# Engineering a Nanobody Against a Fido Domain Protein

The target is a Fido domain-containing protein from *Lacticaseibacillus*.

Target sequence: MKYLSQSELITINVCLQQEANQRASIRDAKALDYIVRSAHQDVFGQQLYANATDLAIFYFVKLIKKHVFNDGNKRTAYLSFLDCLALNHITFKPDSAQRRQLAELAIHVARVDGEPQSLWNEVKAIVQEMLIK

Starting nanobody: QVQLQESGGGLVQPGGSLRLSCAASGFTSSVFLSYWVRQAPEKGLEWVSTIFYIADDTMYKDSVKGRFTVSRDNAKNTLYLQMNSLKPEDAAQYYCATILYGSGLSPEYRGQGTQVTVSS

The predicted pose of the binder on its target:
């Protein structure tokens, strides 16, 4: 399984901020380091993110919840999610409705307090439904 | 060794079109993104456009939106910049650049450039 590096996550945010005519900056470098390292983590003899879909969801949720960048966290999470799927050979080309649904999902992730298991389950269910279609 | 070679520049009249190409070889891993920059006389490098190889997501400097289109052909390892409605302000040496997965921010590959001249 292939993972996104710290430099790749930063570069995605830089490109998004550049198009928005804004300067990219990191709000929480420790949170970014945590995300990059945690993606590889094997806890209690089990890989936390055992497949590409779960790994992509991890990047999506964590980049939003940890508020790594000063701006563009939801958009960075979206592109990191798509990039992770493609890097691991999952073909997904969201149509306009699916892009809108993912944007709404990102807002929902940002709005929920913490990271309850119900949030992870909800995001996983929505994403899995999109990948089937 | 990674090599990039730009081509397709030339002399055009205002309002004309050109298609720039960036032929690539020697990649050791998958392409993360590619971009175009340009340099006019007495000016620094200016970002023009970026393409992420994932979902063909593209980004443009405001002054070229609607006139320029970045694209790629993976079978030919070639990046394109279609430039329409060219203005004298677009005259510059154009360079392509490519970032591979796992290369970090520092290992950026860039070609020799191709000249675009717009005669008024």
């Amino acid at each position: 399984m292939k993972y996104l590096s710290q430099s790749e996550l930063i570069t995605i945010n830089v490109c998004l901020q550049q198009e928005a005519n804004q300067r990219a900056s990191i709000r929480d470098a420790k949170a970014l380091d945590y995300i990059v390292r945690s993606a590889h983590q094997d806890v209690f003899g089990q890989q936390l993110y055992a497949n590409a879909t779960d790994l992509a969801i991890f990047y999506f949720v964590k980049l939003i919840k940890k508020h790594v960048f000063n701006d563009g966290n939801k958009r960075t999470a979206y592109l990191s999610f798509l990039d992770c799927l493609a890097l691991n050979h999952i073909t997904f080309k969201p149509d306009s409705a699916q892009r809108r649904q993912l944007a709404e999902l990102a807002i929902h992730v940002a709005r929920v307090d913490g990271e309850p298991q119900s949030l992870w389950n909800e995001v996983k269910a929505i994403v899995q439904e999109m990948l089937i279609k | 060794q990674v090599q990039l070679q730009e081509s397709g520049g030339g002399l055009v009249q205002p309002g004309g079109s050109l298609r720039l190409s960036c032929a690539a070889s020697g990649f050791t891993s998958s392409v993360f993104l590619s971009y175009w920059v340009r340099q006019a006389p007495e000016k620094g490098l200016e970002w023009v456009s970026t393409i992420f190889y994932i979902a063909d997501d593209t980004m443009y400097k405001d002054s070229v939106k609607g006139r320029f289109t970045v694209s790629r052909d993976n079978a030919k390892n070639t990046l394109y910049l279609q430039m329409n409605s060219l203005k004298p302000e677009d005259a510059a040496q154009y360079y392509c650049a490519t970032i591979l997965y796992g290369s970090g921010l520092s290992p950026e590959y860039r070609g020799q450039g191709t000249q675009v001249t717009v005669s008024s």

None of these binders has been made or tested; all structures and binding effects are predictions.

## 1. Position 55

The first variant puts glutamate in place of Ala55, a CDR2 residue that grazes target Leu82 and Lys93. In predicted binding, this is a large step backward from the starting design, our first incumbent. No reliable complex emerges; a long, charged side chain may not fit here.

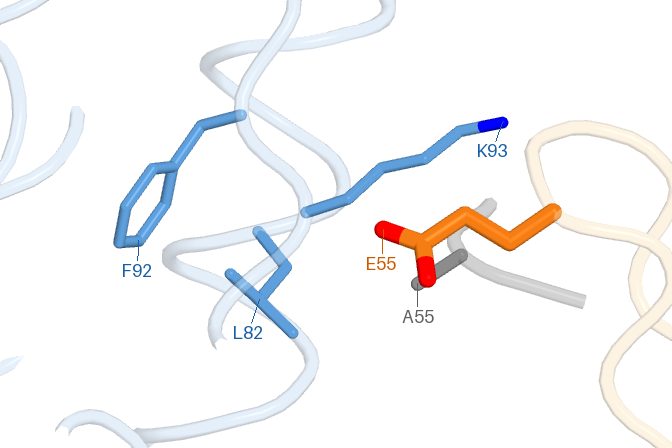
Glutamate (orange) in place of Ala55 (gray), with target Leu82, Phe92 and Lys93 (blue). These views use one predicted model apiece and draw its polar contacts as dashes; the text follows the consensus of the predictions, so the two can differ.

## 2. Position 52

Next comes histidine in place of Phe52, which rests on target Ile12 and Cys15 from CDR2. The model estimates sharply diminished binding and finds no dependable pose. A smaller, polar ring probably suits this hydrophobic patch of helix poorly.

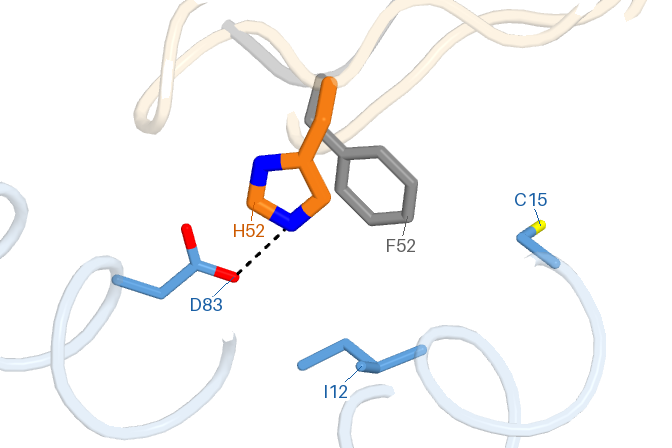
Histidine in place of Phe52, with target Ile12, Cys15 and Asp83.

## 3. Position 32

In CDR1, Phe32 lies against target Glu8, Thr11 and Ile12. With asparagine in its place, the nanobody is predicted to bind far more weakly than the incumbent. Its placement becomes uncertain, perhaps because a small amide cannot cover the same surface as the ring.

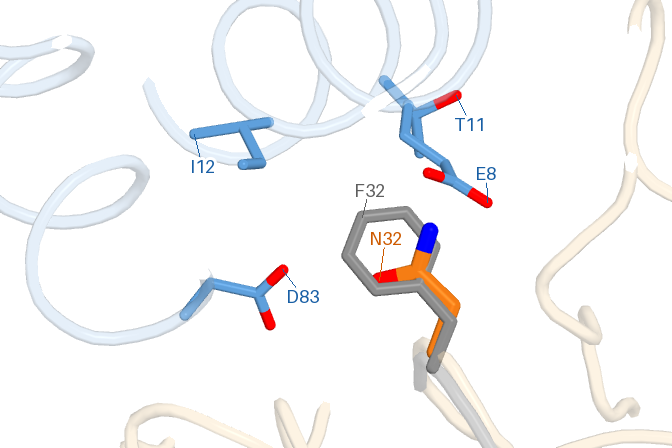
Asparagine in place of Phe32, overlaid on the earlier pose, with target Glu8, Thr11 and Ile12.

## 4. Position 59

Threonine in place of Met59 alters a CDR2 residue touching target Cys15, Leu16 and Glu19. In modelled binding, this is a step backward. Threonine keeps only Glu19, probably for lack of reach. New contacts from binder Thr50 to target Cys15 and binder Ser106 to target Ser7 do not compensate.

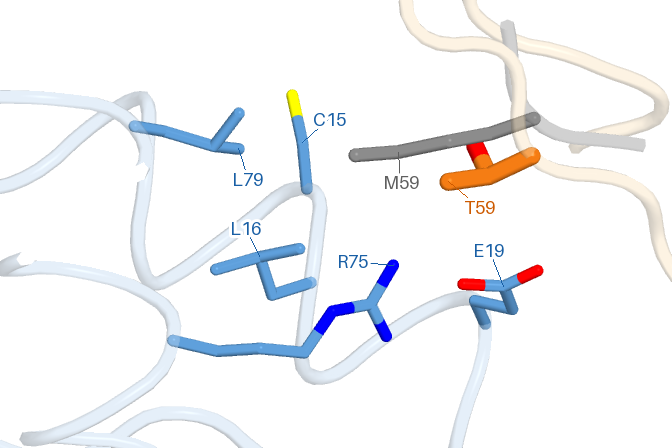
Threonine in place of Met59, with target Cys15, Leu16 and Glu19.

## 5. Position 100

This variant has asparagine in place of Leu100, a CDR3 residue that only brushes target Glu8. Estimated binding falls steeply, and no convincing complex forms. So slight a contact does not explain the loss; leucine may support the loop's own shape.

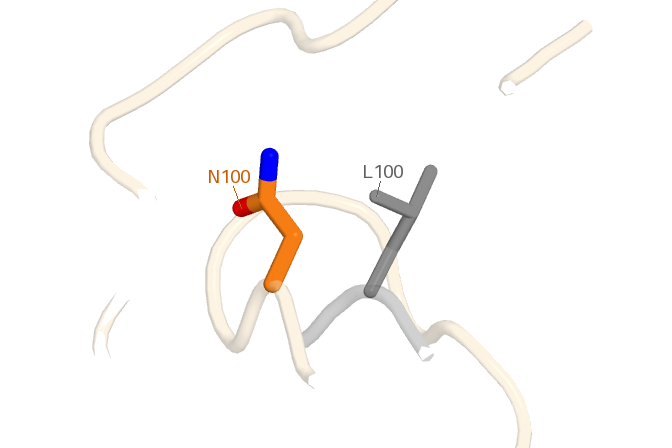
Asparagine in place of Leu100, with no target residue near enough to draw.

## 6. Position 59

With tyrosine in place of Met59, the binder's contact to target Cys15, Leu16 and Glu19, the variant is expected to bind more weakly than the incumbent. Tyrosine keeps Leu16 and Glu19 but loses Cys15, suggesting that a rigid ring follows this surface less well than a flexible chain. Elsewhere, binder Phe32 gains contact with target Asp83, and binder Ser106 hydrogen-bonds to target Ser7.

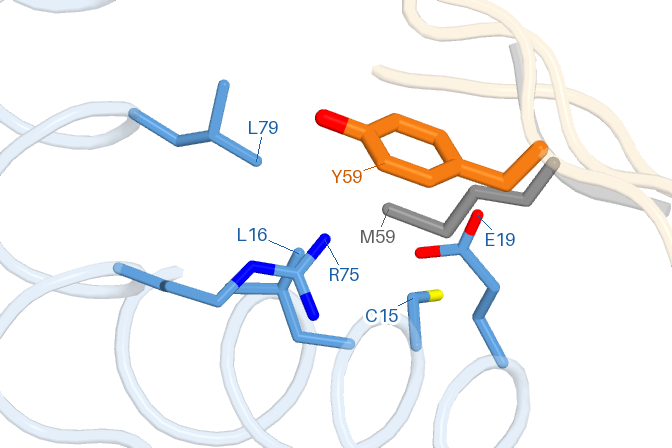
Tyrosine in place of Met59, with target Cys15, Leu16 and Glu19.

## 7. Position 101

Tyr101 in CDR3 touches target Glu8, Asp83 and Leu87, and hydrogen-bonds to Asp83. For predicted binding, asparagine in its place is a major setback. The pose is unresolved; asparagine is probably too short to span these residues.

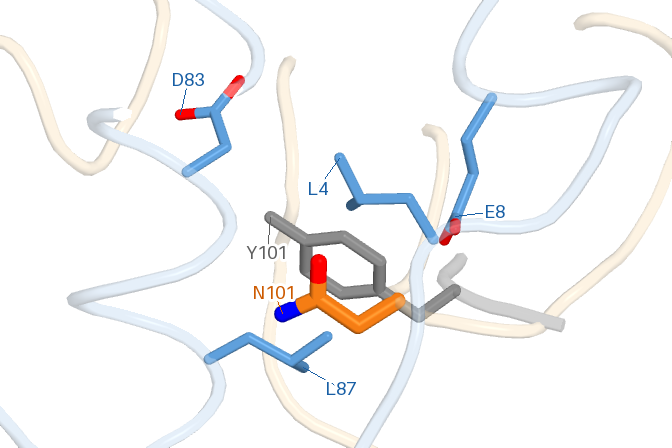
Asparagine in place of Tyr101, with target Glu8, Asp83 and Leu87.

## 8. Position 106

Leucine in place of Ser106 changes a CDR3 residue with no consistent target contact. The model estimates that this boosts binding. Leucine settles against target Ser7 and Glu8, likely adding buried surface, since even polar residues offer carbon atoms for packing. This variant becomes the incumbent.

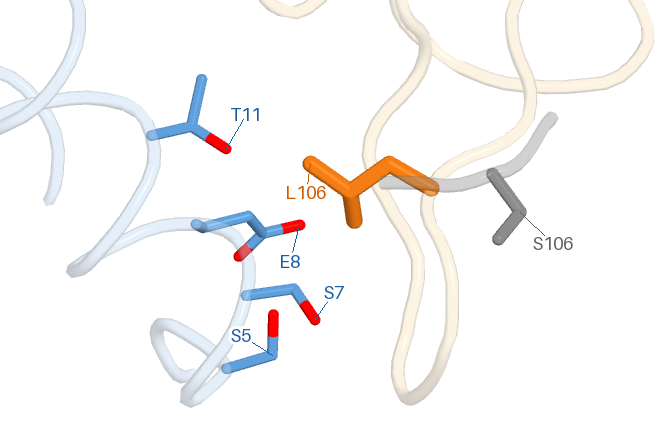
Leucine in place of Ser106, with the old binder overlaid on the new pose beside target Ser7 and Glu8.

## 9. Position 59

Tyrosine in place of Met59 now joins Leu106 in the binder, again replacing the contact to target Cys15, Leu16 and Glu19. This variant is predicted to bind far more weakly than the incumbent. The ring may again fit poorly, but without a trustworthy pose, contacts cannot explain the larger loss.

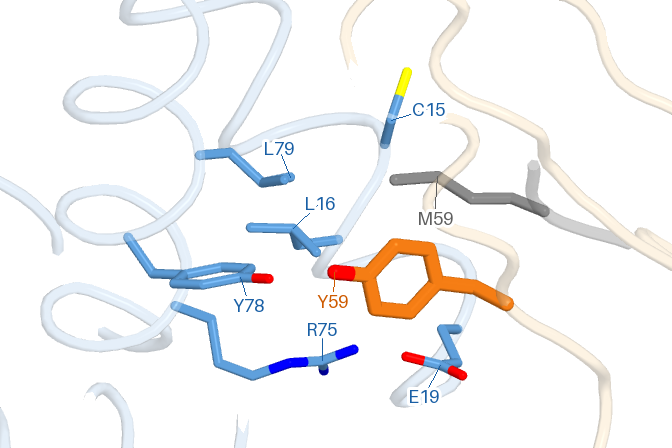
Tyrosine in place of Met59, with target Cys15, Leu16, Glu19 and Tyr78.

## 10. Position 54

Ile54 in CDR2 sits against target Ala86 and Leu87. In computed binding, threonine in its place is neither a gain nor a loss. Threonine keeps Ala86, gives up Leu87 and hydrogen-bonds to target Asp83, while framework Trp47 loses its hydrogen bond to target Gln18. These changes plausibly cancel, and the incumbent retains isoleucine.

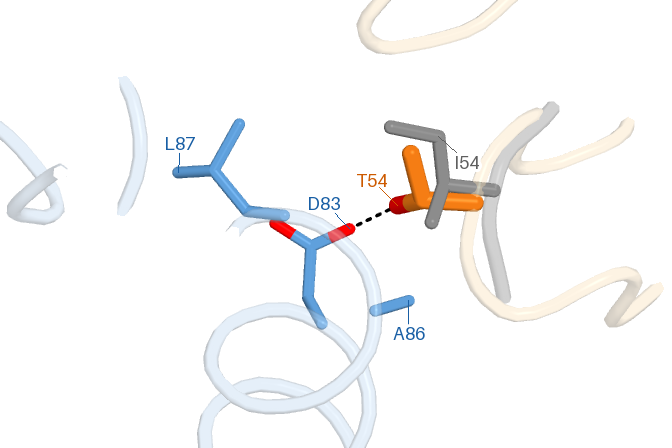
Threonine in place of Ile54, with target Asp83, Ala86 and Leu87.

## 11. Position 102

Asparagine in place of Gly102 adds a side chain where the CDR3 backbone hydrogen-bonds to target Ser5 and Glu8. The model estimates greatly diminished binding and gives no secure pose. The close backbone approach may require glycine's small size or flexibility.

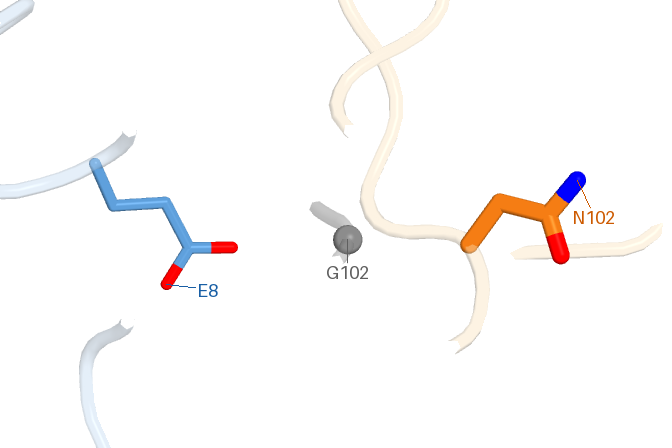
Asparagine in place of Gly102, overlaid on the earlier pose, with target Glu8.

## 12. Position 32

Leucine in place of Phe32 keeps the binder hydrophobic where it meets target Glu8, Thr11 and Ile12. The variant is expected to bind far more weakly than the incumbent, and it cannot be placed reliably. As asparagine also fares badly, the broad aromatic ring seems to matter beyond hydrophobicity alone.

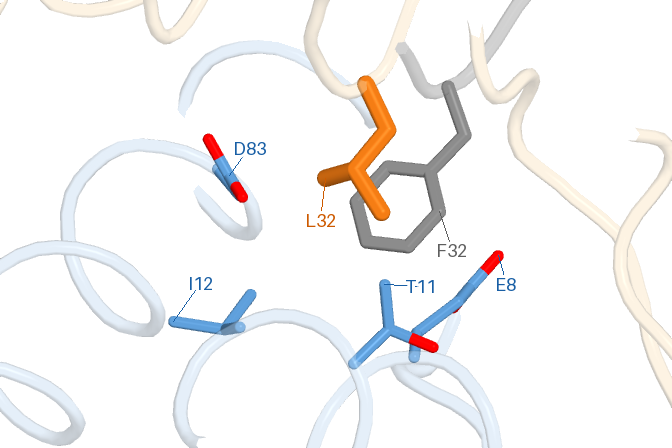
Leucine in place of Phe32, with target Glu8, Thr11 and Ile12.

## 13. Position 102

Here the binder has tyrosine in place of Gly102, whose backbone bonds to target Ser5 and Glu8. In predicted binding, this is a long step backward, with no credible complex. Two quite different replacements now suggest that this spot tolerates side chains poorly.

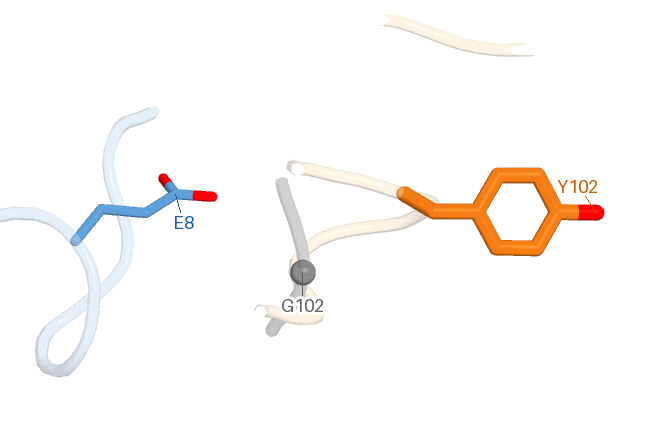
Tyrosine in place of Gly102, overlaid on the earlier pose, with target Glu8.

## 14. Position 101

Arginine in place of Tyr101 changes the binder's contact with target Glu8, Asp83 and Leu87. By the model's estimate, binding strengthens. Arginine still lies against Glu8 and Leu87 and forms salt bridges with Glu8 and Asp83, although binder Ile54 loses touch with target Leu87. It apparently supplies the reach that asparagine lacks, plus a complementary charge. The new incumbent carries Arg101 and Leu106.

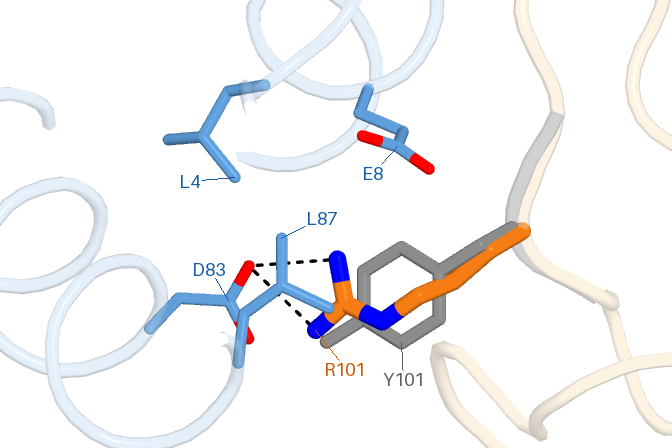
Arginine in place of Tyr101, with target Glu8, Asp83 and Leu87.

## 15. Position 57

Asp57 in CDR2 touches target Leu79. With isoleucine in its place, the nanobody is predicted to bind more strongly than the incumbent. Isoleucine reaches both Leu79 and Leu82 on the target helix, a nonpolar surface that probably suits a hydrocarbon better than a carboxylate. The mutation joins Arg101 and Leu106 in the incumbent.

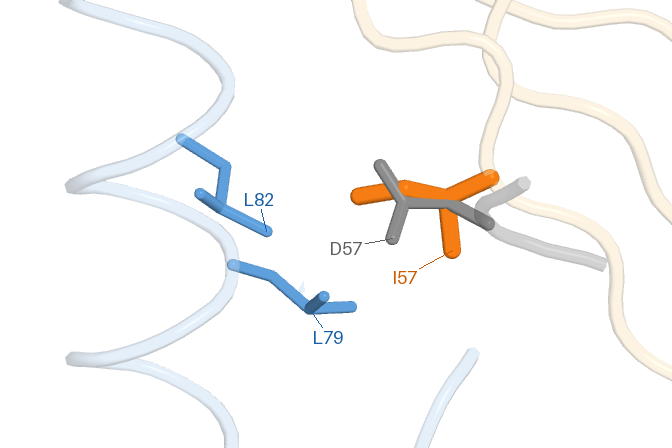
Isoleucine in place of Asp57, with target Leu79 and Leu82.

## 16. Position 59

The updated incumbent receives tyrosine in place of Met59, which contacts target Cys15, Leu16 and Glu19. In modelled binding, this is a step backward. Tyrosine trades Cys15 for target Leu79. Hydrogen bonds from binder Trp47 to target Gln18 and from the binder's Tyr60 backbone to target Glu19 disappear, and binder Asp62 nears the similarly charged Glu19. The ring seems to disturb its neighbours, and methionine stays.

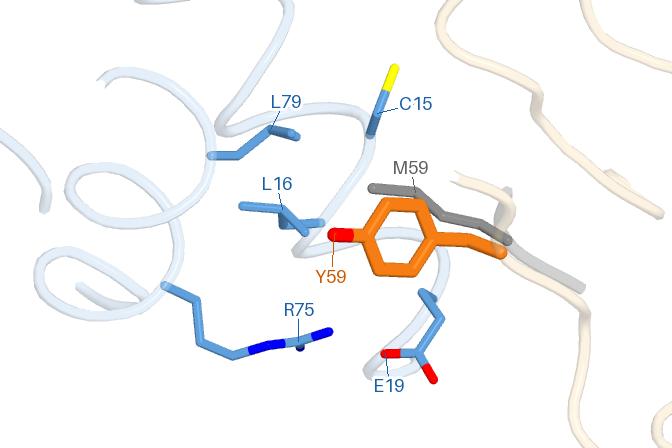
Tyrosine in place of Met59, with target Cys15, Leu16, Glu19 and Leu79.

## What the target wants from a binder

The best design has isoleucine in place of Asp57, arginine in place of Tyr101 and leucine in place of Ser106. Its predicted binding is far better than the starting design's, and its interface is modelled with confidence.

Final nanobody: QVQLQESGGGLVQPGGSLRLSCAASGFTSSVFLSYWVRQAPEKGLEWVSTIFYIADITMYKDSVKGRFTVSRDNAKNTLYLQMNSLKPEDAAQYYCATILRGSGLLPEYRGQGTQVTVSS

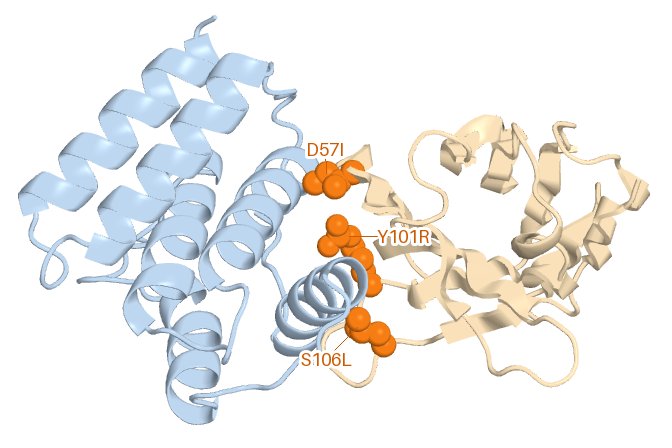
The final complex, with the target pale blue, the binder pale orange and the mutated side chains as orange spheres.

Along the target's helical stretch from Ser7 to Glu19, the predictions favor phenylalanine at binder positions 32 and 52, flexible methionine at 59 and leucine at 106. Hydrogen bonds supplement this packing: binder Trp47 reaches target Gln18, while the binder backbone meets target Glu19 through Tyr60, target Ser5 and Glu8 through Gly102, and target Ser7 through Gly104.

Against target Leu79, Leu82, Ala86 and Leu87, they favor a nonpolar side chain at binder position 57 and accept either isoleucine or threonine at 54. Target Glu8 and Asp83 are best served by a long, positive side chain at binder position 101.

In the binder, the predictions argue against replacing either of those phenylalanines, putting threonine or tyrosine at 59, shortening 101 or adding a side chain at 102. They also disfavor glutamate at 55 and asparagine at 100, so a residue with little target contact is not necessarily free to change.